# A minibinder interface on the ribonuclease P protein

The target was the protein component of ribonuclease P from Microbacteriaceae: MLARRNRLTTGEEYRSTVRRGRRFVGPHTVTYIRASDSSDARFGFIVAKNVGGAVVRNRVRRRLKAASYDLLPAVSGGLDVVVRALPGASSQPYGVLFDELSTSLRKGSVLA

The starting design was a 64-residue minibinder: MPEDVREWVRDMKRIEKDFRRIKRKYGDDVEGIKAVLRRNADKYPVAWSSIEEVIDVFFKVVAE

Predicted starting complex, target first:
């Protein structure tokens, strides 16, 4: 589970990251990465109604949070990251979502 | 911004306004605030996966 220091929490934090961040598109996710003044990497997750019903959305969100937690030791500090699920994310196994997030972070040059 | 992102952000900001309204009504009554948040937990976005997370966000938002 992500620690408080590693979470984006407010709508403005999400909006700023999506508006101003670099965008990396995968088959089932879009990842936005923005440099920040914080010492930590902070993650936010958008799993909107186009992904599925509430139960489905909660499962996708938990998987993306888990993938972010698993990758966190390799992620640079000083950045804000928003991971947005696309339709179809709910039918993918955890490993596919993990690999997509890893690839996006690598393309963003933020993985050690 | 994509429409699903705009809707998500709009929903988050609506809830933040509700949090500020609750803070104005309850002031420093921390236990009263927690009780209201628990009673209304189903109104919050799925992005906050537990009532403990909702409470954490509430106090962060109202401190700003």
């Amino acid at each position: 589970m992500l620690a408080r220091r590693n979470r984006l929490t407010t709508g403005e934090e999400y909006r700023s990251t999506v508006r101003r961040g670099r965008r990396f598109v995968g088959p089932h996710t879009v990842t936005y990465i923005r440099a920040s003044d914080s010492s930590d990497a902070r993650f936010g997750f958008i799993v909107a109604k186009n992904v599925g019903g509430a139960v489905v959305r909660n499962r996708v969100r938990r998987r993306l949070k888990a993938a972010s937690y698993d990758l966190l030791p390799a992620v640079s500090g000083g950045l804000d990251v928003v991971v947005r699920a696309l339709p179809g994310a709910s039918s993918q196994p955890y490993g596919v979502l993990f690999d997509e997030l890893s690839t996006s972070l690598r393309k963003g040059s933020v993985l050690a | 911004m994509p429409e699903d992102v705009r809707e998500w952000v709009r929903d988050m900001k609506r809830i933040e306004k509700d949090f500020r309204r609750i803070k104005r009504k309850y002031g420093d009554d921390v236990e009263g605030i927690k009780a209201v948040l628990r009673r209304n937990a189903d109104k919050y976005p799925v992005a906050w996966s537990s009532i403990e997370e909702v409470i954490d966000v509430f106090f962060k938002v109202v401190a700003e």

The site combined a partly hydrophobic surface with an arginine-rich one. Binder helix 1 ran from target Arg84 past Ile46, Val18 and Tyr14 to Thr10 and Gly11. Binder helix 3 and the loop before it faced target Arg4, Thr9, Asn58, Arg61 and Lys65. All structures were modelled, and every effect was computed by comparing predicted interfaces rather than measured.

## Helix 1, the loop and helix 3

The first variant, p.Met1Gln/p.Asp4Tyr/p.Trp8Ile/p.Val46His, scored far below the starting design, which remained the running best. No reliable binding mode emerged. Binder Asp4 had formed a salt bridge with target Arg84, while Met1, Trp8 and Val46 had supplied packing, so either charge pairing or surface fit could have suffered.

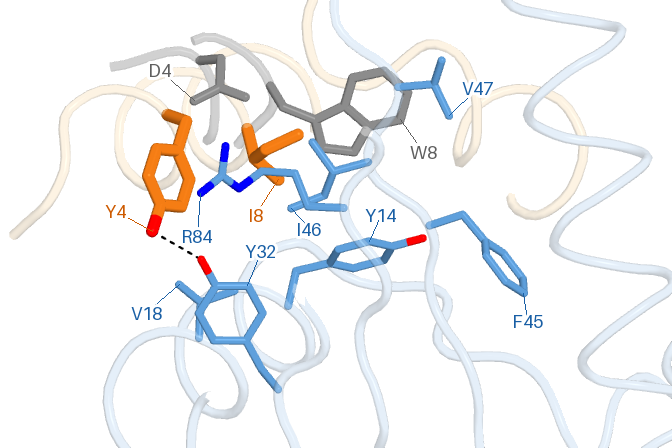
Binder p.Trp8Ile and p.Asp4Tyr near target Tyr14, Ile46 and Arg84, with old side chains gray, new ones orange and target residues blue. In every panel, a dashed line is a polar contact in that particular model; the discussion ignores those that don't recur across predictions.

With p.Ala47Glu/p.Ser49Asp/p.Lys60Arg/p.Glu64Leu, predicted binding was stronger, and this variant became the running best. In the binder loop, Ala47 and Ser49 had only grazed the target. Glu47 now paired with target Arg57, and Asp49 with Arg61, Arg62 and Lys65. On helix 3, Arg60 gave up the lysine's salt bridge to target Glu13 but hydrogen-bonded to the backbone of Arg4 and Arg7. Leu64 merely brushed target Thr10. Placing carboxylates against a basic patch plausibly helped, although no substitution was isolated.

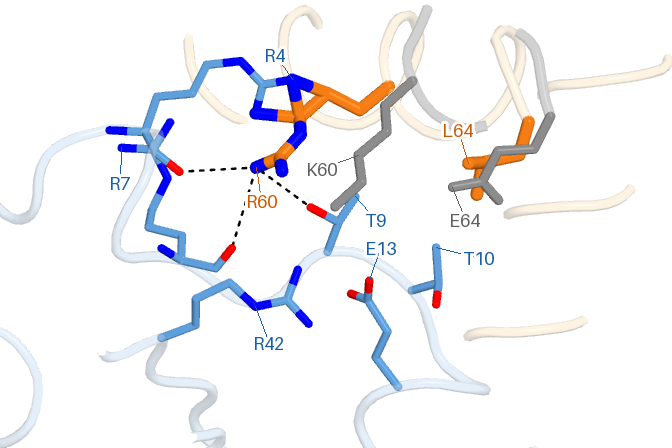
Binder p.Lys60Arg and p.Glu64Leu with target Arg4, Arg7, Thr9 and Thr10.

The variant p.Asp49Glu/p.Arg60Lys scored far below the running best. Glu49 kept salt bridges to target Arg62 and Lys65 but lost Arg61 and the backbone hydrogen bond to Arg62. Lys60 recovered target Glu13 while losing the backbone bonds to Arg4 and Arg7. Since both charges were conserved, side-chain geometry probably mattered.

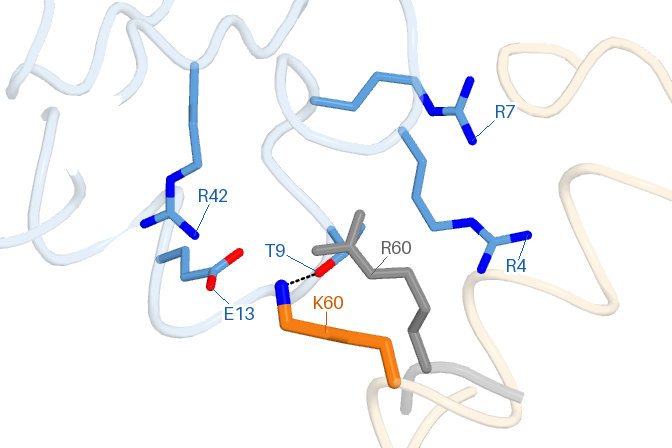
Binder p.Arg60Lys with target Arg4, Arg7, Thr9 and Glu13.

Predicted binding was much weaker for p.Asp4Tyr/p.Pro45Lys, which could not be placed with confidence. Tyrosine removed the charge that had paired with target Arg84. Binder Pro45 had made no stable contact, but lysine there may have altered the loop or added unwelcome positive charge.

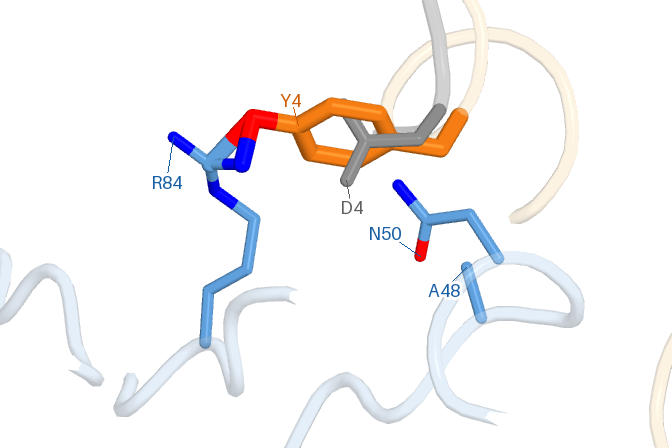
Binder p.Asp4Tyr with target Ala48, Asn50 and Arg84.

The combination p.Glu47Val/p.Asp49Glu/p.Asp56Glu/p.Arg60Lys also scored far lower. Val47 could not replace the salt bridge to target Arg57, and Glu49 no longer paired with Arg62. On helix 3, Glu56 lost the aspartate's bridges to target Arg4 and Arg7, and Lys60 lacked the arginine's hydrogen bonds. Polar contacts had thus eroded in both regions.

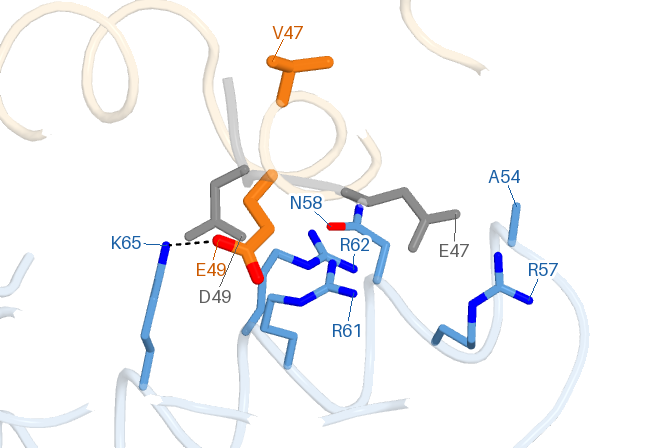
Binder p.Asp49Glu and p.Glu47Val with target Arg57, Arg61, Arg62 and Lys65.

## The charged contacts along the interface

For p.Asp4Met/p.Val5Tyr/p.Lys13Leu/p.Glu47Arg, predicted binding was far weaker and the pose uncertain. The side chains that had paired with target Arg84, Glu12 and Arg57 were all replaced, and Arg47 put a positive charge where target Arg57 had found an acid. Tyrosine may also have been too bulky for the space binder Val5 had occupied against target Val18 and Ile46.

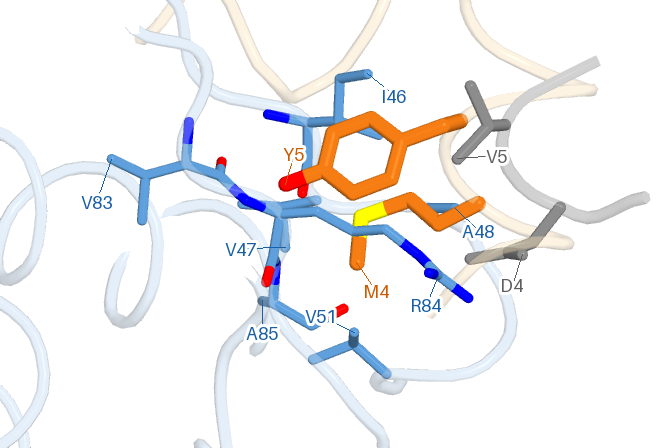
Binder p.Val5Tyr and p.Asp4Met, overlaid on the earlier design's pose, near target Ile46, Val47 and Arg84.

The variant p.Asp4Glu/p.Lys13Arg/p.Glu47His/p.Leu64Met fell well below the running best. Glu4 left target Arg84 for Ala48 and Asn50, while His47 made a backbone hydrogen bond to Arg61 but no bridge to Arg57. Arg13 reproduced the lysine's contacts, and Met64 rested against target Thr10. The lost ion pairs apparently outweighed the added packing.

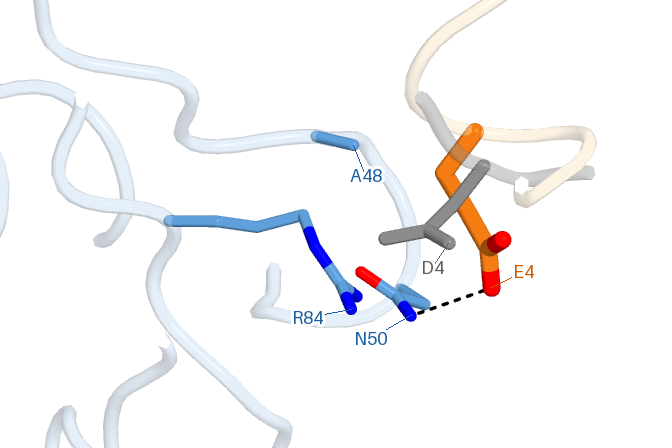
Binder p.Asp4Glu with target Ala48, Asn50 and Arg84.

Introducing p.Asp4Asn/p.Met12Glu/p.Asp49Asn/p.Glu53Asn gave much weaker predicted binding, with no dependable pose. The asparagines neutralized acids that had engaged target Arg84, Arg61, Arg62 and Lys65. Glu12 put a charge where the binder's methionine had lain against target Thr10. Either kind of change could have been responsible.

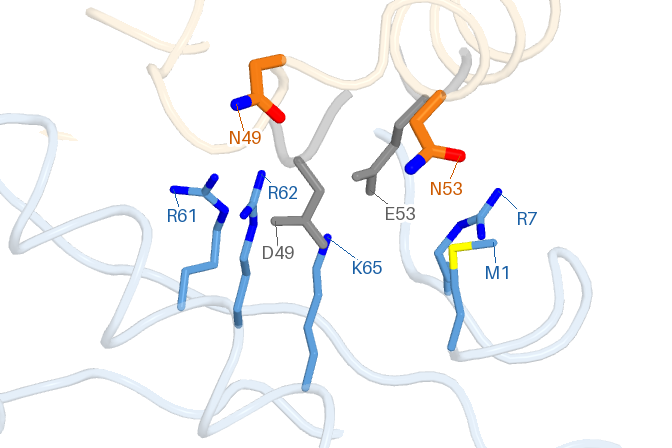
Binder p.Asp49Asn and p.Glu53Asn, overlaid on the earlier design's pose, near target Arg61, Arg62 and Lys65.

The pair p.Lys13Asn/p.Glu53Leu scored far below the running best and likewise left the binder's position unresolved. Binder Lys13 had formed a salt bridge with target Glu12, and Glu53 with target Lys65. Leucine would have been a poor partner for that basic side chain, though the two effects could not be separated.

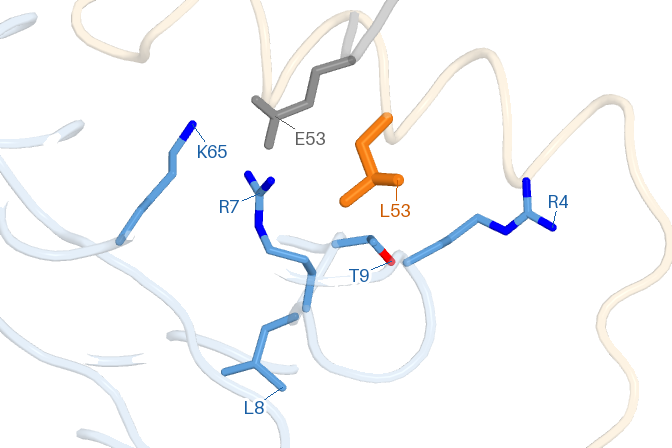
Binder p.Glu53Leu with target Arg7, Thr9 and Lys65.

Predicted binding was again far weaker with p.Pro2Glu/p.Glu47Leu/p.Asp49Glu/p.Asp56Glu. Glu2 and Glu56 preserved the contacts of the residues they replaced, so the visible losses lay mainly in the loop. Leu47 lacked the bridge to target Arg57, and Glu49 paired only with Lys65. The shorter aspartate seemed better placed among the clustered basic residues.

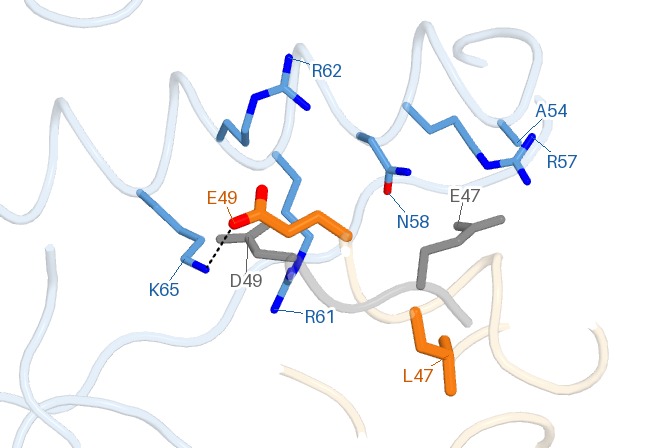
Binder p.Asp49Glu and p.Glu47Leu with target Arg57, Arg61, Arg62 and Lys65.

## The middle of helix 1 and target residues 9 to 14

The variant p.Trp8Tyr/p.Lys13Leu scored above the running best and replaced it. Trp8 had packed against target Tyr14 and Ile46. Tyr8 instead lay along Ile46, Val47 and Ala48 and hydrogen-bonded to the backbone of Phe45, suiting a strand that offered both nonpolar surface and a polar partner. Leu13 exchanged the bridge to target Glu12 for packing on Gly11, and removed a positive charge near Arg15. Binder Val9, Met12 and Val57 also regained packing. Leu13 had appeared earlier in a much weaker variant, so its own contribution remained uncertain.

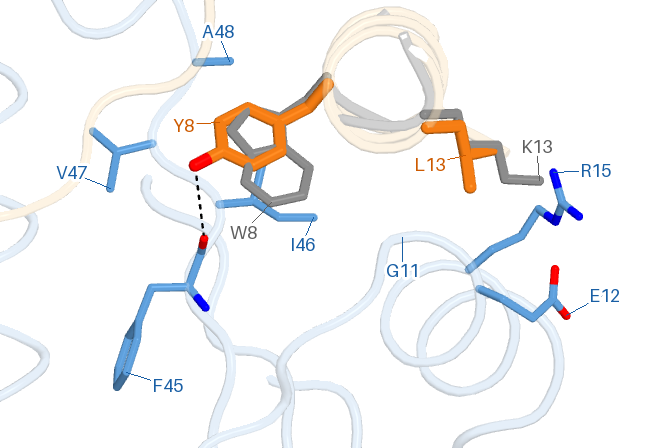
Binder p.Trp8Tyr and p.Lys13Leu with target Gly11, Glu12, Arg15, Phe45 and Ile46.

Against this new running best, p.Glu16Gln/p.Arg60Met had much weaker predicted binding. Gln16 kept the glutamate's contacts with target Thr10 and Gly11 and added a backbone bond to Thr9. Met60 packed against target Arg4 and Thr9 but could not supply the arginine's hydrogen bonds. That loss was the likelier cause, although neutralizing Glu16 may have contributed.

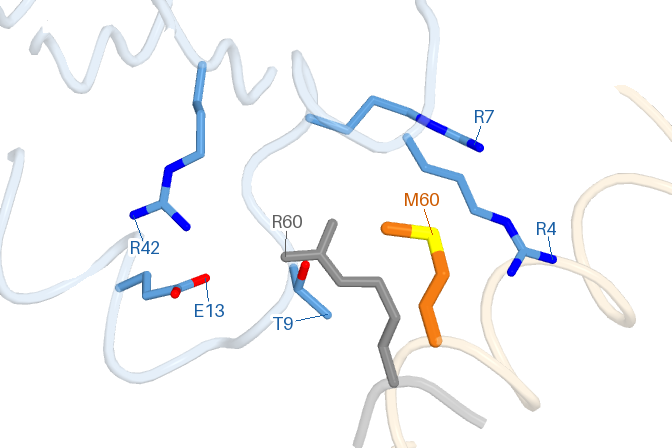
Binder p.Arg60Met with target Arg4, Arg7 and Thr9.

The variant p.Asp4Pro/p.Glu7Ala/p.Met12Ala/p.Glu47Pro scored far lower and yielded no trustworthy complex. Binder Glu7 had made no persistent contact, but Ala12 removed most of a side chain that had covered target Thr10, Gly11 and Tyr14. The prolines eliminated the acids facing target Arg84 and Arg57 and may have distorted the backbone.

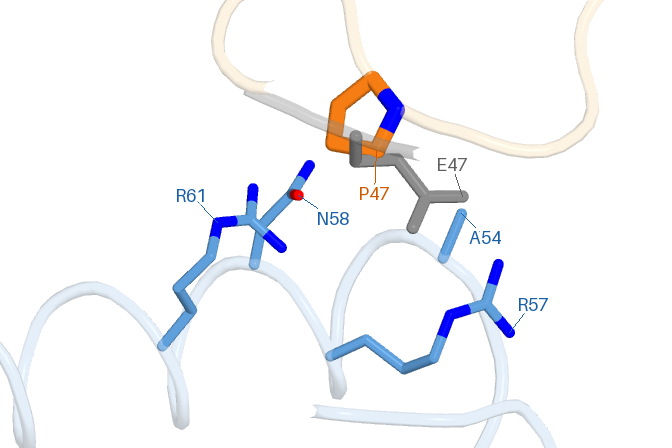
Binder p.Glu47Pro, overlaid on the earlier design's pose, near target Arg57, Asn58 and Arg61.

With p.Tyr8Arg/p.Leu64Asp, predicted binding became much weaker. Arg8 retained only the contact with target Ile46, losing Val47, Ala48 and the hydrogen bond to Phe45. Asp64 lost a marginal contact with target Thr10. A flexible, charged side chain was probably a poor replacement for the ring at position 8.

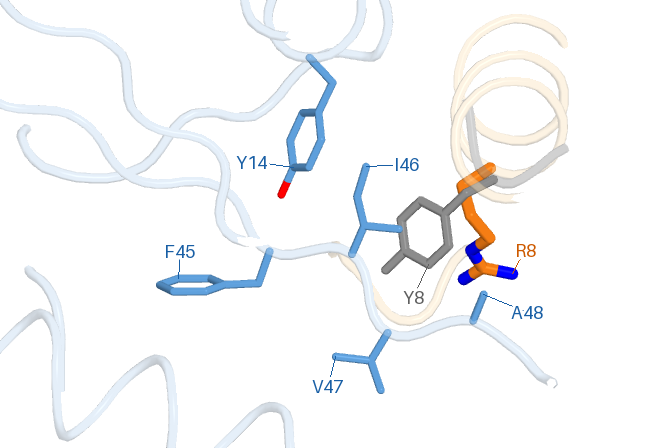
Binder p.Tyr8Arg with target Phe45, Ile46, Val47 and Ala48.

The pair p.Met12Gln/p.Asp49Gln scored well below the running best. Gln12 only skimmed target Thr9 and Gly11, where methionine had packed against Thr10, Gly11 and Tyr14. Gln49 lost all the aspartate's salt bridges. A neutral amide appeared to serve neither the packing role nor the electrostatic one.

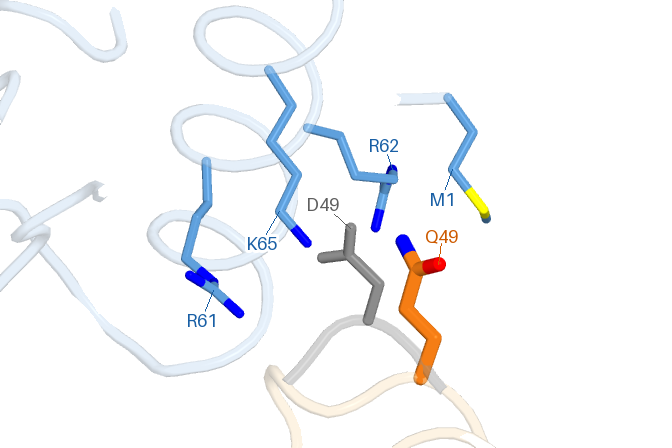
Binder p.Met12Gln and p.Asp49Gln were paired, and the view shows p.Asp49Gln with target Arg61, Arg62 and Lys65.

## The loop and the binder's amino terminus

Predicted binding was far weaker for p.Met12Phe/p.Glu47Leu/p.Asp49Trp/p.Asp56Gln. Phe12 kept the methionine's packing and extended it to target Thr9. However, Leu47 made no lasting contact, Trp49 only leaned on target Arg61, and Gln56 offered a hydrogen bond to Arg7 in place of salt bridges. The loss of these acids could have masked any benefit from phenylalanine.

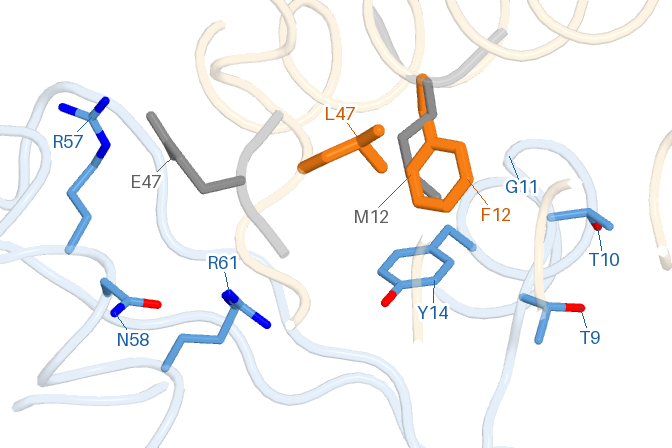
Binder p.Met12Phe and p.Glu47Leu with target Thr10, Tyr14, Arg57 and Arg61.

The variant p.Met1Gln/p.Pro2Gln/p.Glu47Trp/p.Val57His scored far below the running best. Gln1 largely withdrew from target Arg15, Val18 and Arg19, against which methionine had packed. Trp47 kept the backbone bond to target Arg61 but lost the bridge to Arg57. Gln2 and His57 maintained the earlier contacts, pointing tentatively to positions 1 and 47.

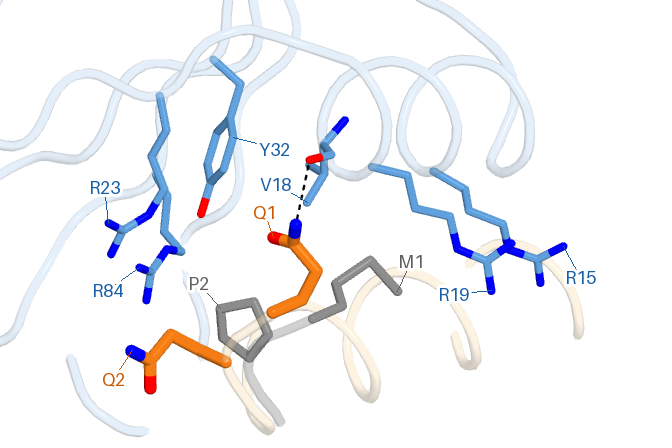
Binder p.Met1Gln and p.Pro2Gln with target Arg15, Val18, Arg19 and Arg84.

## The resulting interface

The best design overall carried p.Trp8Tyr/p.Lys13Leu/p.Ala47Glu/p.Ser49Asp/p.Lys60Arg/p.Glu64Leu. It had a confidently modelled interface and far stronger predicted binding than the starting design.

Its sequence was: MPEDVREYVRDMLRIEKDFRRIKRKYGDDVEGIKAVLRRNADKYPVEWDSIEEVIDVFFRVVAL

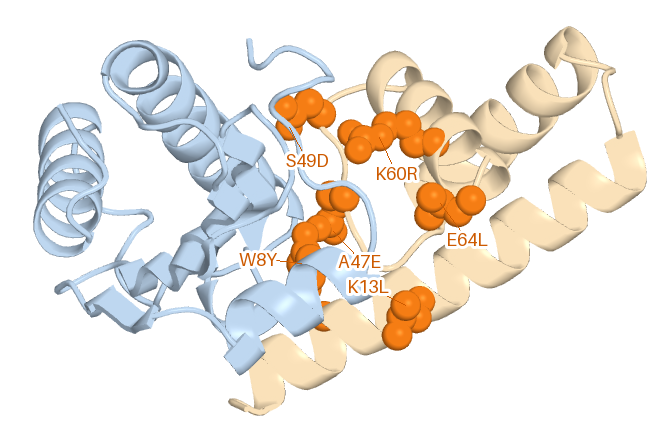
The whole final complex, with the target pale blue, the binder pale orange and side chains differing from the start as orange spheres.

Because every variant combined substitutions, preferences at individual positions remained inferences. Along helix 1, the predictions favored a largely nonpolar face: Met1 and Val5 near target Val18, Val9 and Leu13 over Gly11, and Met12 against Thr10 and Tyr14. At position 8 they favored tyrosine, which both packed against the target strand and bonded to its backbone.

Opposite the basic residues, they favored well-placed acids: binder Asp4 for target Arg84, Glu47 for Arg57, Asp49 for Arg61, Arg62 and Lys65, Glu53 for Lys65, and Asp56 for Arg4 and Arg7. At position 60 they favored arginine, whose hydrogen bonds to the target backbone apparently offset nearby positive charge.

The changes to avoid, on these predictions, were neutralizing or reversing those acids, lengthening Asp4 or Asp49 to glutamate, putting small or polar residues at position 12, and replacing Tyr8 or Arg60 with side chains that lost their hydrogen bonds.